An exposed β-strand poses a particular chemical problem. Its backbone amides and carbonyls can already hydrogen-bond to water, so a binder must replace those bonds in the right geometry while also accommodating the neighbouring side chains. The target here, a DUF7448 domain-containing protein, presents such a strand near its C-terminus, lined with aromatic and acidic residues.

The target sequence is: MSYWGIAKERIIGKKVLAIYMDDQYLILETDQGTVGFGVQGDCCSWSYFYDIYGADKLLANGPVIEVNEIDLSDQNHDQDYESIQVYGYEFVTENPIWGEQTTIVSFRNSSNGYYGGWMYNLLNPEKVDVGRLQFVTGEYHYVEKAS

The starting design is a 63-residue minibinder: RMTPEDLERFAASARRTLKREGFASEISAKLNERTNTAMFNFRGDTRAPAIVRDLFRRFKAKR

Folding the sequences together gives this model.
């Protein structure tokens, strides 16, 4: 059995100090080491990270208390002869004033219509060269094909 | 086949448009050359991402 998806225990209880992201990698530097994620599509498809909403919340608040896969399939669509499936994960943190706040990471899978994608834990996230990724600090970040 | 120079030109243009229209927003852009993907980060007015996304779509269409 393939272990597609993420191991939540690798991030729960850790305070996120820095976020780096591109279309292939999401790297979280934490007070307890580096945690990283990739995305992968099924045969003949391509998965890519798309956006983060609320990254500033993840950076400002305490340790991650929950990670949940969320259903974004209502955003599925076709674009330029490709079938686009939309997926997401939410990270929940606690703010001492505002209570629980969420940060949403989305990724997409592009295919001819019959394939999906998934997010997974990187085995060696510290080996990813974060200098090639975007340092994420604001409220919103997104990735788009340049062509 | 977008170059870093093309993306920098776009970002400068987008910043001018946001300023002209009165949006208090900061944007940064970086190109992943291996995958030919643009990465945008936003701080400030929450309407800016939709505006920049529309401008970028038009910019790509003209290349």
């Amino acid at each position: 059995m393939s272990y597609w998806g993420i191991a939540k225990e690798r991030i729960i209880g850790k305070k996120v100090l820095a976020i780096y992201m591109d279309d292939q990698y999401l790297i979280l530097e934490t007070d307890q080491g580096t945690v990283g994620f990739g995305v992968q599509g099924d045969c003949c498809s391509w998965s890519y990270f798309y956006d983060i909403y609320g990254a500033d919340k993840l950076l400002a608040n305490g340790p991650v208390i929950e990670v949940n896969e969320i259903d974004l399939s209502d955003q599925n669509h076709d674009q330029d002869y490709e079938s686009i499936q939309v997926y997401g994960y939410e990270f929940v943190t606690e703010n001492p004033i505002w209570g629980e706040q969420t940060t949403i990471v989305s990724f997409r899978n592009s295919s001819n219509g019959y394939y999906g994608g998934w997010m997974y834990n990187l085995l060696n996230p510290e080996k990813v060269d974060v200098g090639r990724l975007q340092f994420v600090t604001g409220e919103y970040h997104y990735v788009e094909k340049a062509s | 086949r977008m170059t870093p120079e093309d993306l920098e030109r776009f970002a400068a243009s987008a910043r001018r448009t946001l300023k002209r229209e009165g949006f208090a927003s900061e944007i940064s852009a970086k190109l992943n050359e291996r995958t030919n993907t643009a990465m945008f980060n936003f701080r400030g007015d929450t309407r800016a991402p939709a505006i920049v996304r529309d401008l970028f779509r038009r910019f790509k269409a003209k290349r």

Every verdict on binding comes from a predicted interface, so structures and outcomes alike are computed rather than measured.

In the starting model, the binder's second strand pairs with the target backbone from E139 to A146. Its first strand meets target D22, D23 and G131 to Q134, while its second helix covers target Y140, Y142 and E144. Each candidate applies a few swaps to the best design so far.

Candidate 1 makes the swaps T37Y and R43K in the second strand, and it ranks higher. Binder T37 touches only target D23 and V143, whereas tyrosine also reaches Y48, E144 and K145. Binder K43 settles against target G138, where arginine merely grazed E139. The ring's wider coverage is a plausible source of the gain, though the swaps are not tested separately. Both carry forward.

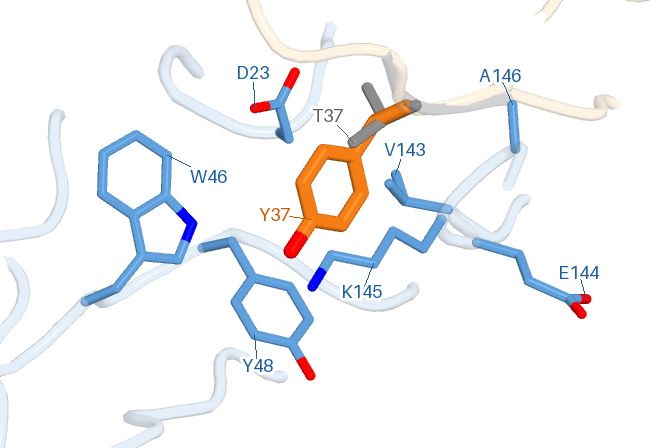
T37Y is shown near target D23, Y48 and V143 to K145, with the old side chain gray, the new one orange and target residues blue. The close-ups each come from a single predicted structure, whose polar contacts are dashed; a bond that most other predictions lack is treated as absent in the text.

Candidate 2 changes the first strand with S28T and K30V. The predicted effect is strongly negative, and no reliable binding pose emerges. Binder K30 had lain along target R132 to Q134 and hydrogen-bonded to the backbone of G131 and L133. A short, nonpolar valine cannot supply those bonds, while threonine keeps the hydroxyl of binder S28, so suspicion falls on K30V.

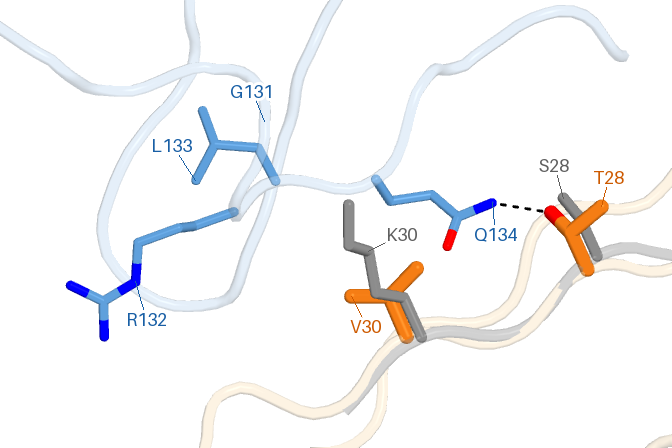
K30V and S28T are shown beside target G131 to Q134.

Candidate 3, with M2I and N41L, ranks lower. Either residue at binder position 2, in the opening loop, touches target A146. In the second strand, leucine still rests on target Q134 and V136 but gives up asparagine's hydrogen bonds to T137. Neighbouring backbone bonds to target H141 and E139 also disappear, suggesting that the amide helps hold the strands together.

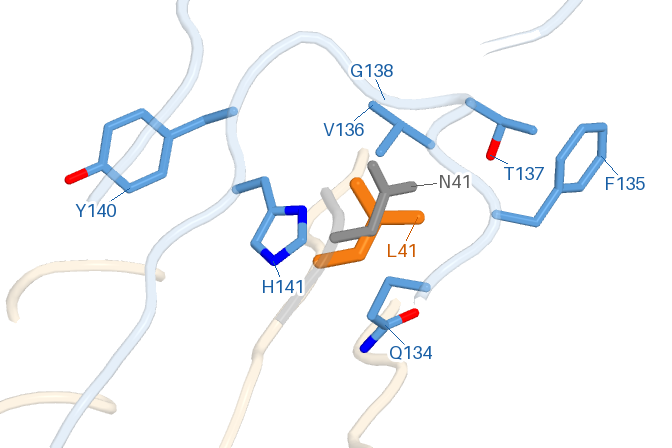
N41L is shown with target Q134 to G138 and H141.

Candidate 4 places N36W and M39L in the second strand and ranks far lower. Binder N36 had hydrogen-bonded to target A146 and S147, and M39 had contacted target D22, Q134 and H141. A bulky indole or a branched leucine may fit poorly, but the binder's placement is too uncertain to tell.

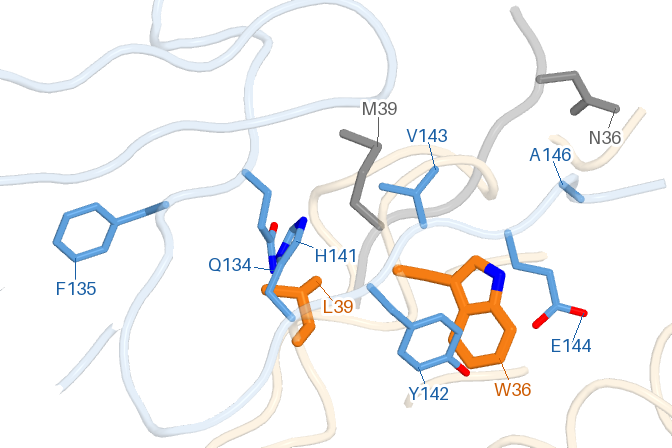
M39L and N36W are overlaid on the earlier pose near target Q134, H141 and A146.

For candidate 5, K30Q with M39S, the predicted effect is negative. Glutamine keeps the bond to target G131 but loses the bond to L133 and the packing on R132 and Q134. Serine adds a backbone bond with target Q134 while leaving D22 and H141. Glutamine appears to replace only part of what the longer lysine does.

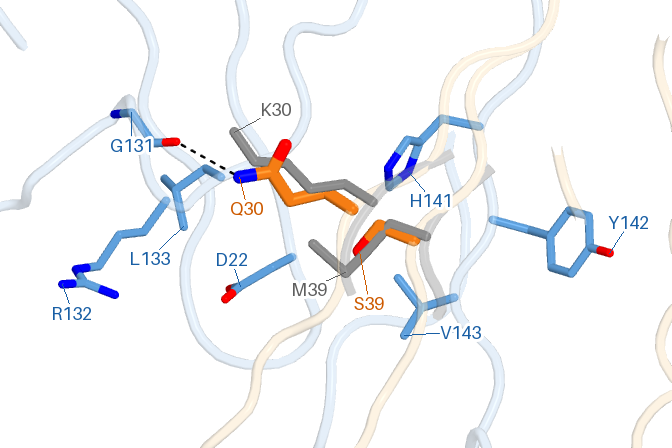
M39S and K30Q are shown among target D22, G131 to L133 and H141.

Candidate 6 combines G44N and V52Y and ranks far lower, without a dependable pose. Binder G44, in a loop, had made a backbone bond to target E139, and V52, in the second helix, had only brushed target Y142. The loop may need glycine's flexibility, or the new ring may lack room.

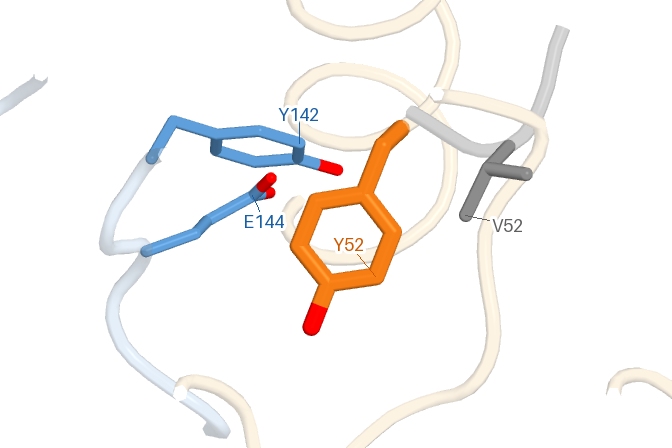
V52Y is overlaid on the earlier pose beside target Y142 and E144.

Candidate 7 introduces T35I and F42I, with a strongly negative predicted effect. The loop residue T35 had hydrogen-bonded to target D23, and binder F42 had rested on target Y140 and Y142. Isoleucine offers neither a hydroxyl nor a flat ring. Either loss could matter, but the model gives no trustworthy pose to inspect.

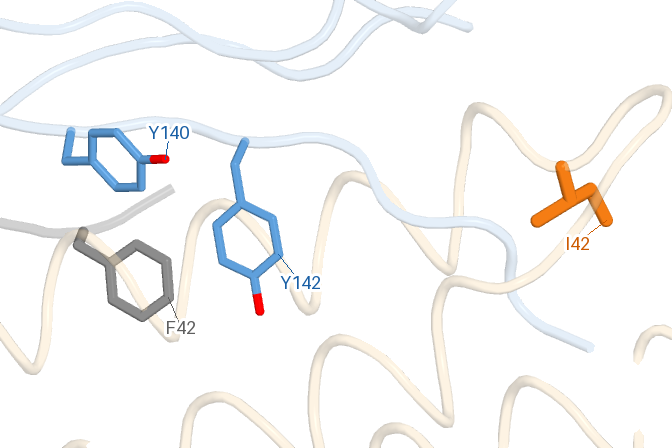
F42I is overlaid on the earlier pose beside target Y140 and Y142.

Candidate 8 pairs S28T with M39G and ranks higher. Threonine preserves serine's bonds to target Q134. Glycine gives up most of methionine's packing, and binder K30 loses its bond to target L133, so the contacts do not explain the gain. Relief of crowding is one possibility. Both swaps carry forward, and the tolerance of T28 here adds to the case against K30V in candidate 2.

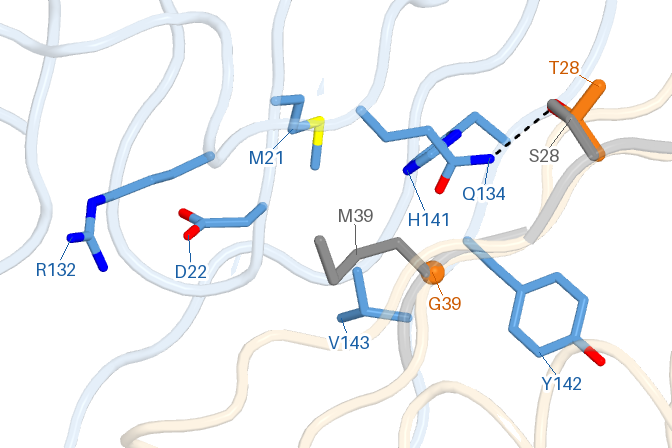
M39G and S28T are shown near target D22, Q134 and H141 to V143.

With K30D and Y37V, candidate 9 ranks far lower. The short, acidic aspartate scarcely reaches the target segment that lysine followed, and binder T28 loses its bonds to target Q134. Valine gains a backbone bond to target Q134 but retains only V143 among tyrosine's packing partners. Lost reach at both positions is a likely explanation.

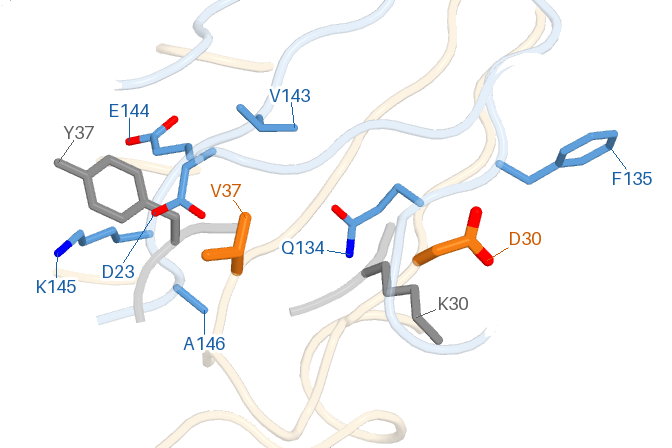
Y37V and K30D are shown with target D23, Q134, F135 and V143.

Candidate 10 carries K30H and F40K, and the predicted effect is strongly negative. Binder F40, in the middle of the second strand, had packed against target Y142. Lysine replaces that ring with a charged chain, while histidine shortens position 30. Both are plausible costs, although the pose is unresolved.

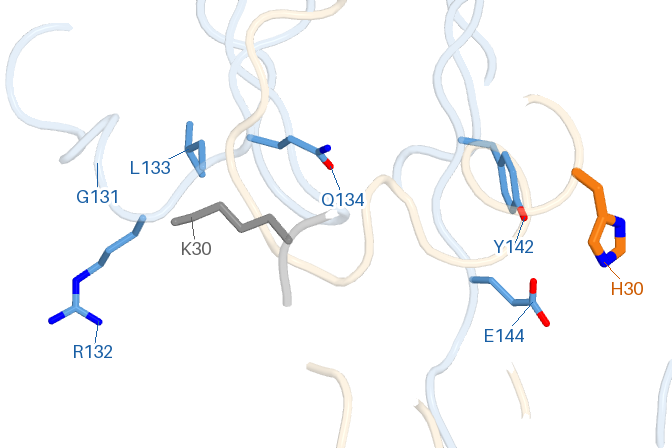
K30H is overlaid on the earlier pose near target G131 to Q134.

Candidate 11 combines K30H with Y37T and ranks far lower. Histidine contacts target Q134 but leaves G131, R132 and L133, and threonine keeps only target D23 from tyrosine's broad patch. As in candidate 9, the two positions change together, so their shares of the loss cannot be separated.

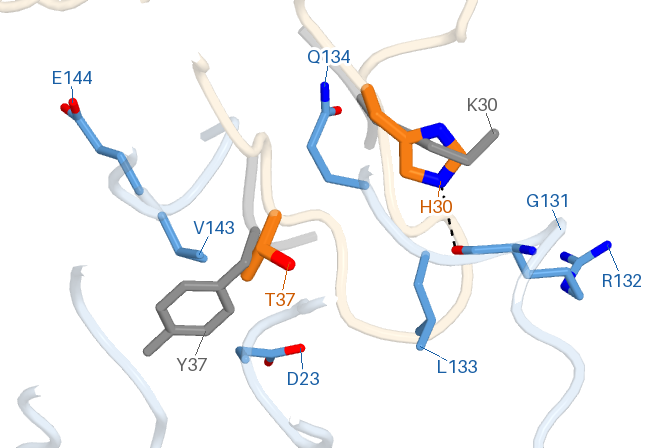
Y37T and K30H are shown among target D23, G131 to Q134 and V143.

For candidate 12, with Y37N, G39T and R53Y, the predicted effect is strongly negative. Asparagine gains a hydrogen bond to target D23 but abandons Y48, E144 and K145. Threonine adds contacts with target D22, Q134 and H141. In the second helix, tyrosine forfeits arginine's bonds to target Y50 and Y140. Backbone bonds to target H141 and E139 also vanish, so the new contacts seem to come at the expense of strand pairing.

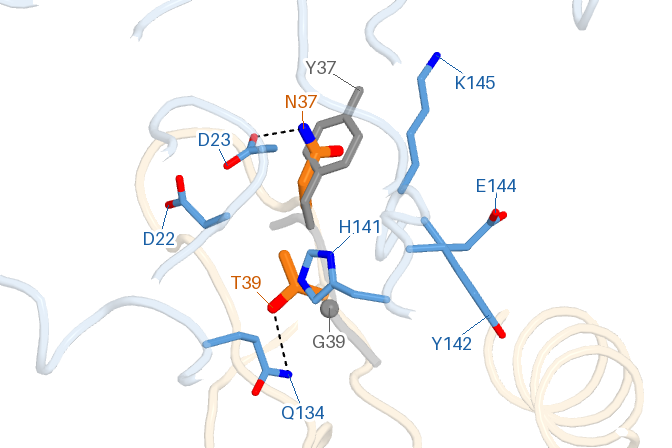
Y37N and G39T are shown near target D22, D23, Q134 and H141.

Candidate 13 makes the swaps R1D, D6E and N36Q, and the predicted effect is positive. Binder D1 just grazes target S147, where arginine had no steady contact, and position 6 in the first helix stays off the interface. Binder Q36 keeps the backbone pairing with target A146 but drops the bond to S147. These contacts offer no clear reason for the improvement. All three swaps carry forward.

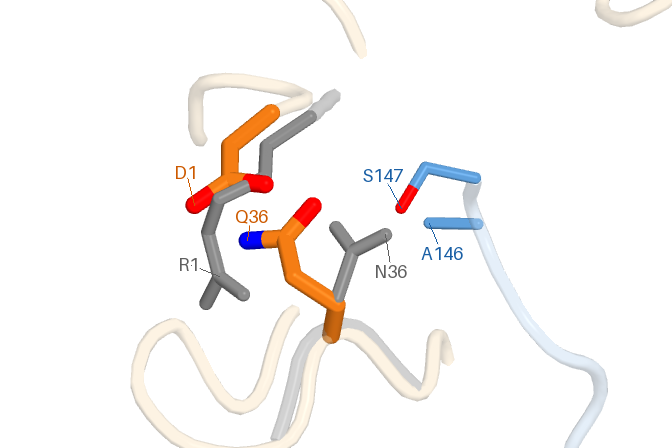
N36Q and R1D are shown beside target A146 and S147.

Candidate 14 restores three starting residues through Y37T, G39M and K43R, and it ranks far lower. Threonine bonds to target D23, methionine regains target D22 and Q134, and arginine bonds to the backbone of target T137. These additions apparently fail to offset the loss of tyrosine's packing on target Y48, E144 and K145, though renewed bulk at binder position 39 may also contribute.

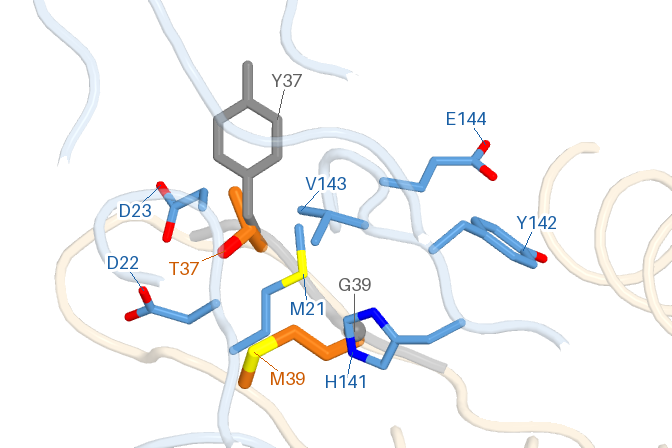
Y37T and G39M are shown with target D22, D23 and H141 to E144.

Candidate 15 alters the second strand with Q36L, Y37N and F42T. It ranks far lower and cannot be placed reliably. Binder Q36 had paired through its backbone, which leucine could in principle also do. The likelier cost is the removal of both rings, one from beside target Y48 and the other from target Y140 and Y142.

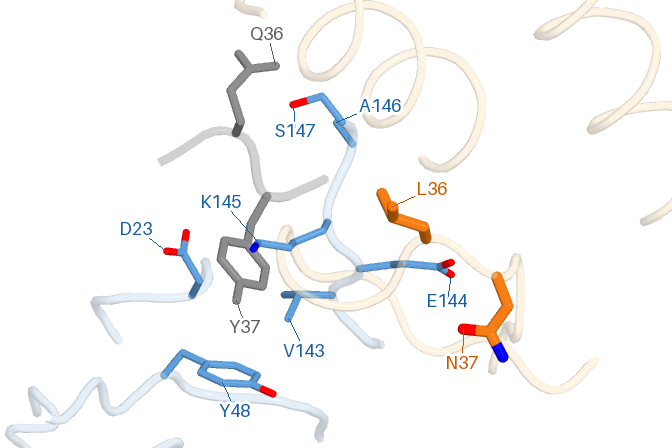
Y37N and Q36L are overlaid on the earlier pose near target D23, Y48 and V143 to S147.

G39D, F40I and V52A give candidate 16 a strongly negative predicted effect. Aspartate would put a negative charge near target D22, while isoleucine and alanine would thin the cover over target Y142. With no credible pose, both explanations remain conjecture.

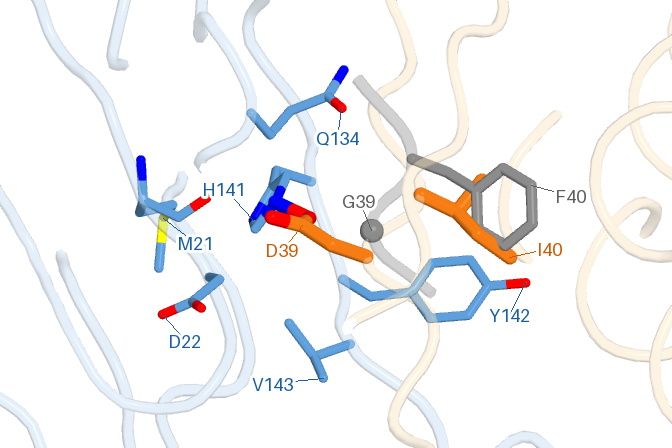
G39D and F40I are shown near target D22, Q134, H141 and Y142.

Candidate 17, bearing N32Y, R53W and R63I, ranks far lower, and its placement is uncertain. Binder N32, in the first strand, had hydrogen-bonded to target D22 and D23, and binder R53 to target Y50. Large aromatics probably suit these polar contacts poorly. The terminal R63 had only skimmed target A146.

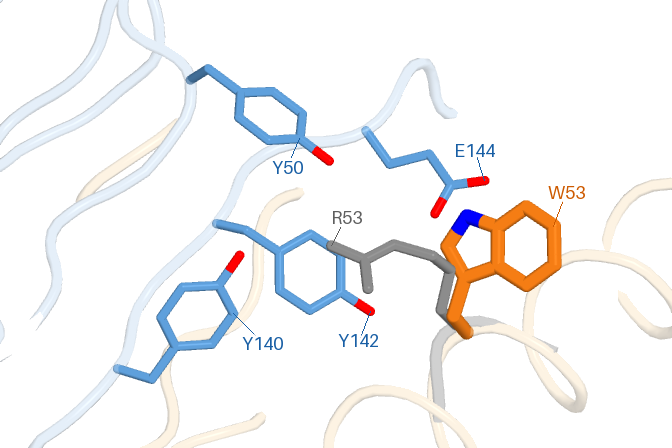
R53W is overlaid on the earlier pose among target Y50, Y140, Y142 and E144.

In candidate 18, K30T, F56H and K60H have a strongly negative predicted effect. In the second helix, F56 had covered target E144 and A146, and K60 had formed a salt bridge with target E144. Histidine is more polar than phenylalanine and usually lacks lysine's charge, while threonine shortens position 30. No reliable pose is available to distinguish these costs.

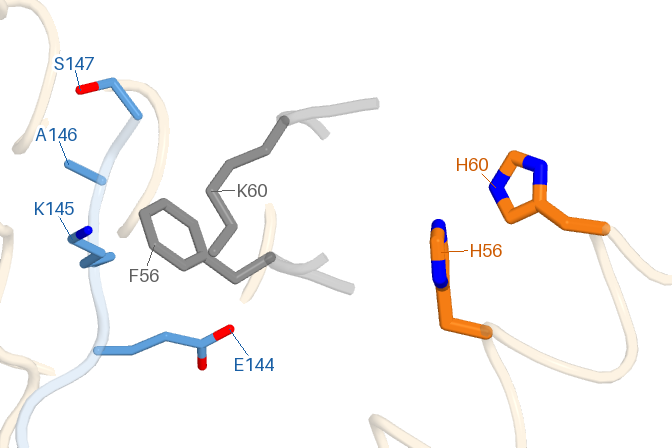
F56H and K60H are overlaid on the earlier pose beside target E144 to S147.

The best design overall is candidate 13, which carries R1D, D6E, S28T, N36Q, T37Y, M39G and R43K. It ranks far higher than the start, and its interface is predicted with confidence.

Its sequence is: DMTPEELERFAASARRTLKREGFASEITAKLNERTQYAGFNFKGDTRAPAIVRDLFRRFKAKR

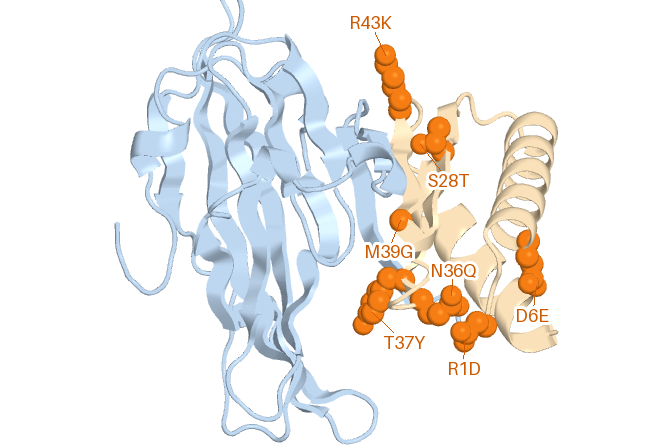
The final complex shows the target in pale blue and the binder in pale orange, with side chains that differ from the start as orange spheres.

Against this target, the predictions favor a binder strand that pairs with the backbone of target E139 to A146 and carries aromatic side chains. Binder Y37 spans target D23, Y48 and V143 to K145, while binder F40 and F42 cover the patch formed by target Y140 and Y142. Glycine suffices at binder position 39.

Around that strand, the favored design uses polar groups of suitable length. Binder K30 reaches the backbone of target G131, T28 bonds to target Q134, N32 and T35 meet the acidic patch at target D22 and D23, and N41 bonds to target T137. From the binder's second helix, R53 reaches target Y50, while F56 packs against target E144 and R57 and K60 complement its charge.

The predictions disfavor designs that shorten binder K30, remove the rings at 37, 40 or 42, or replace these hydrogen-bonding side chains with hydrophobic ones. Because the swaps come in groups, the evidence is firmest where a pattern recurs, as it does for lysine at 30 and tyrosine at 37.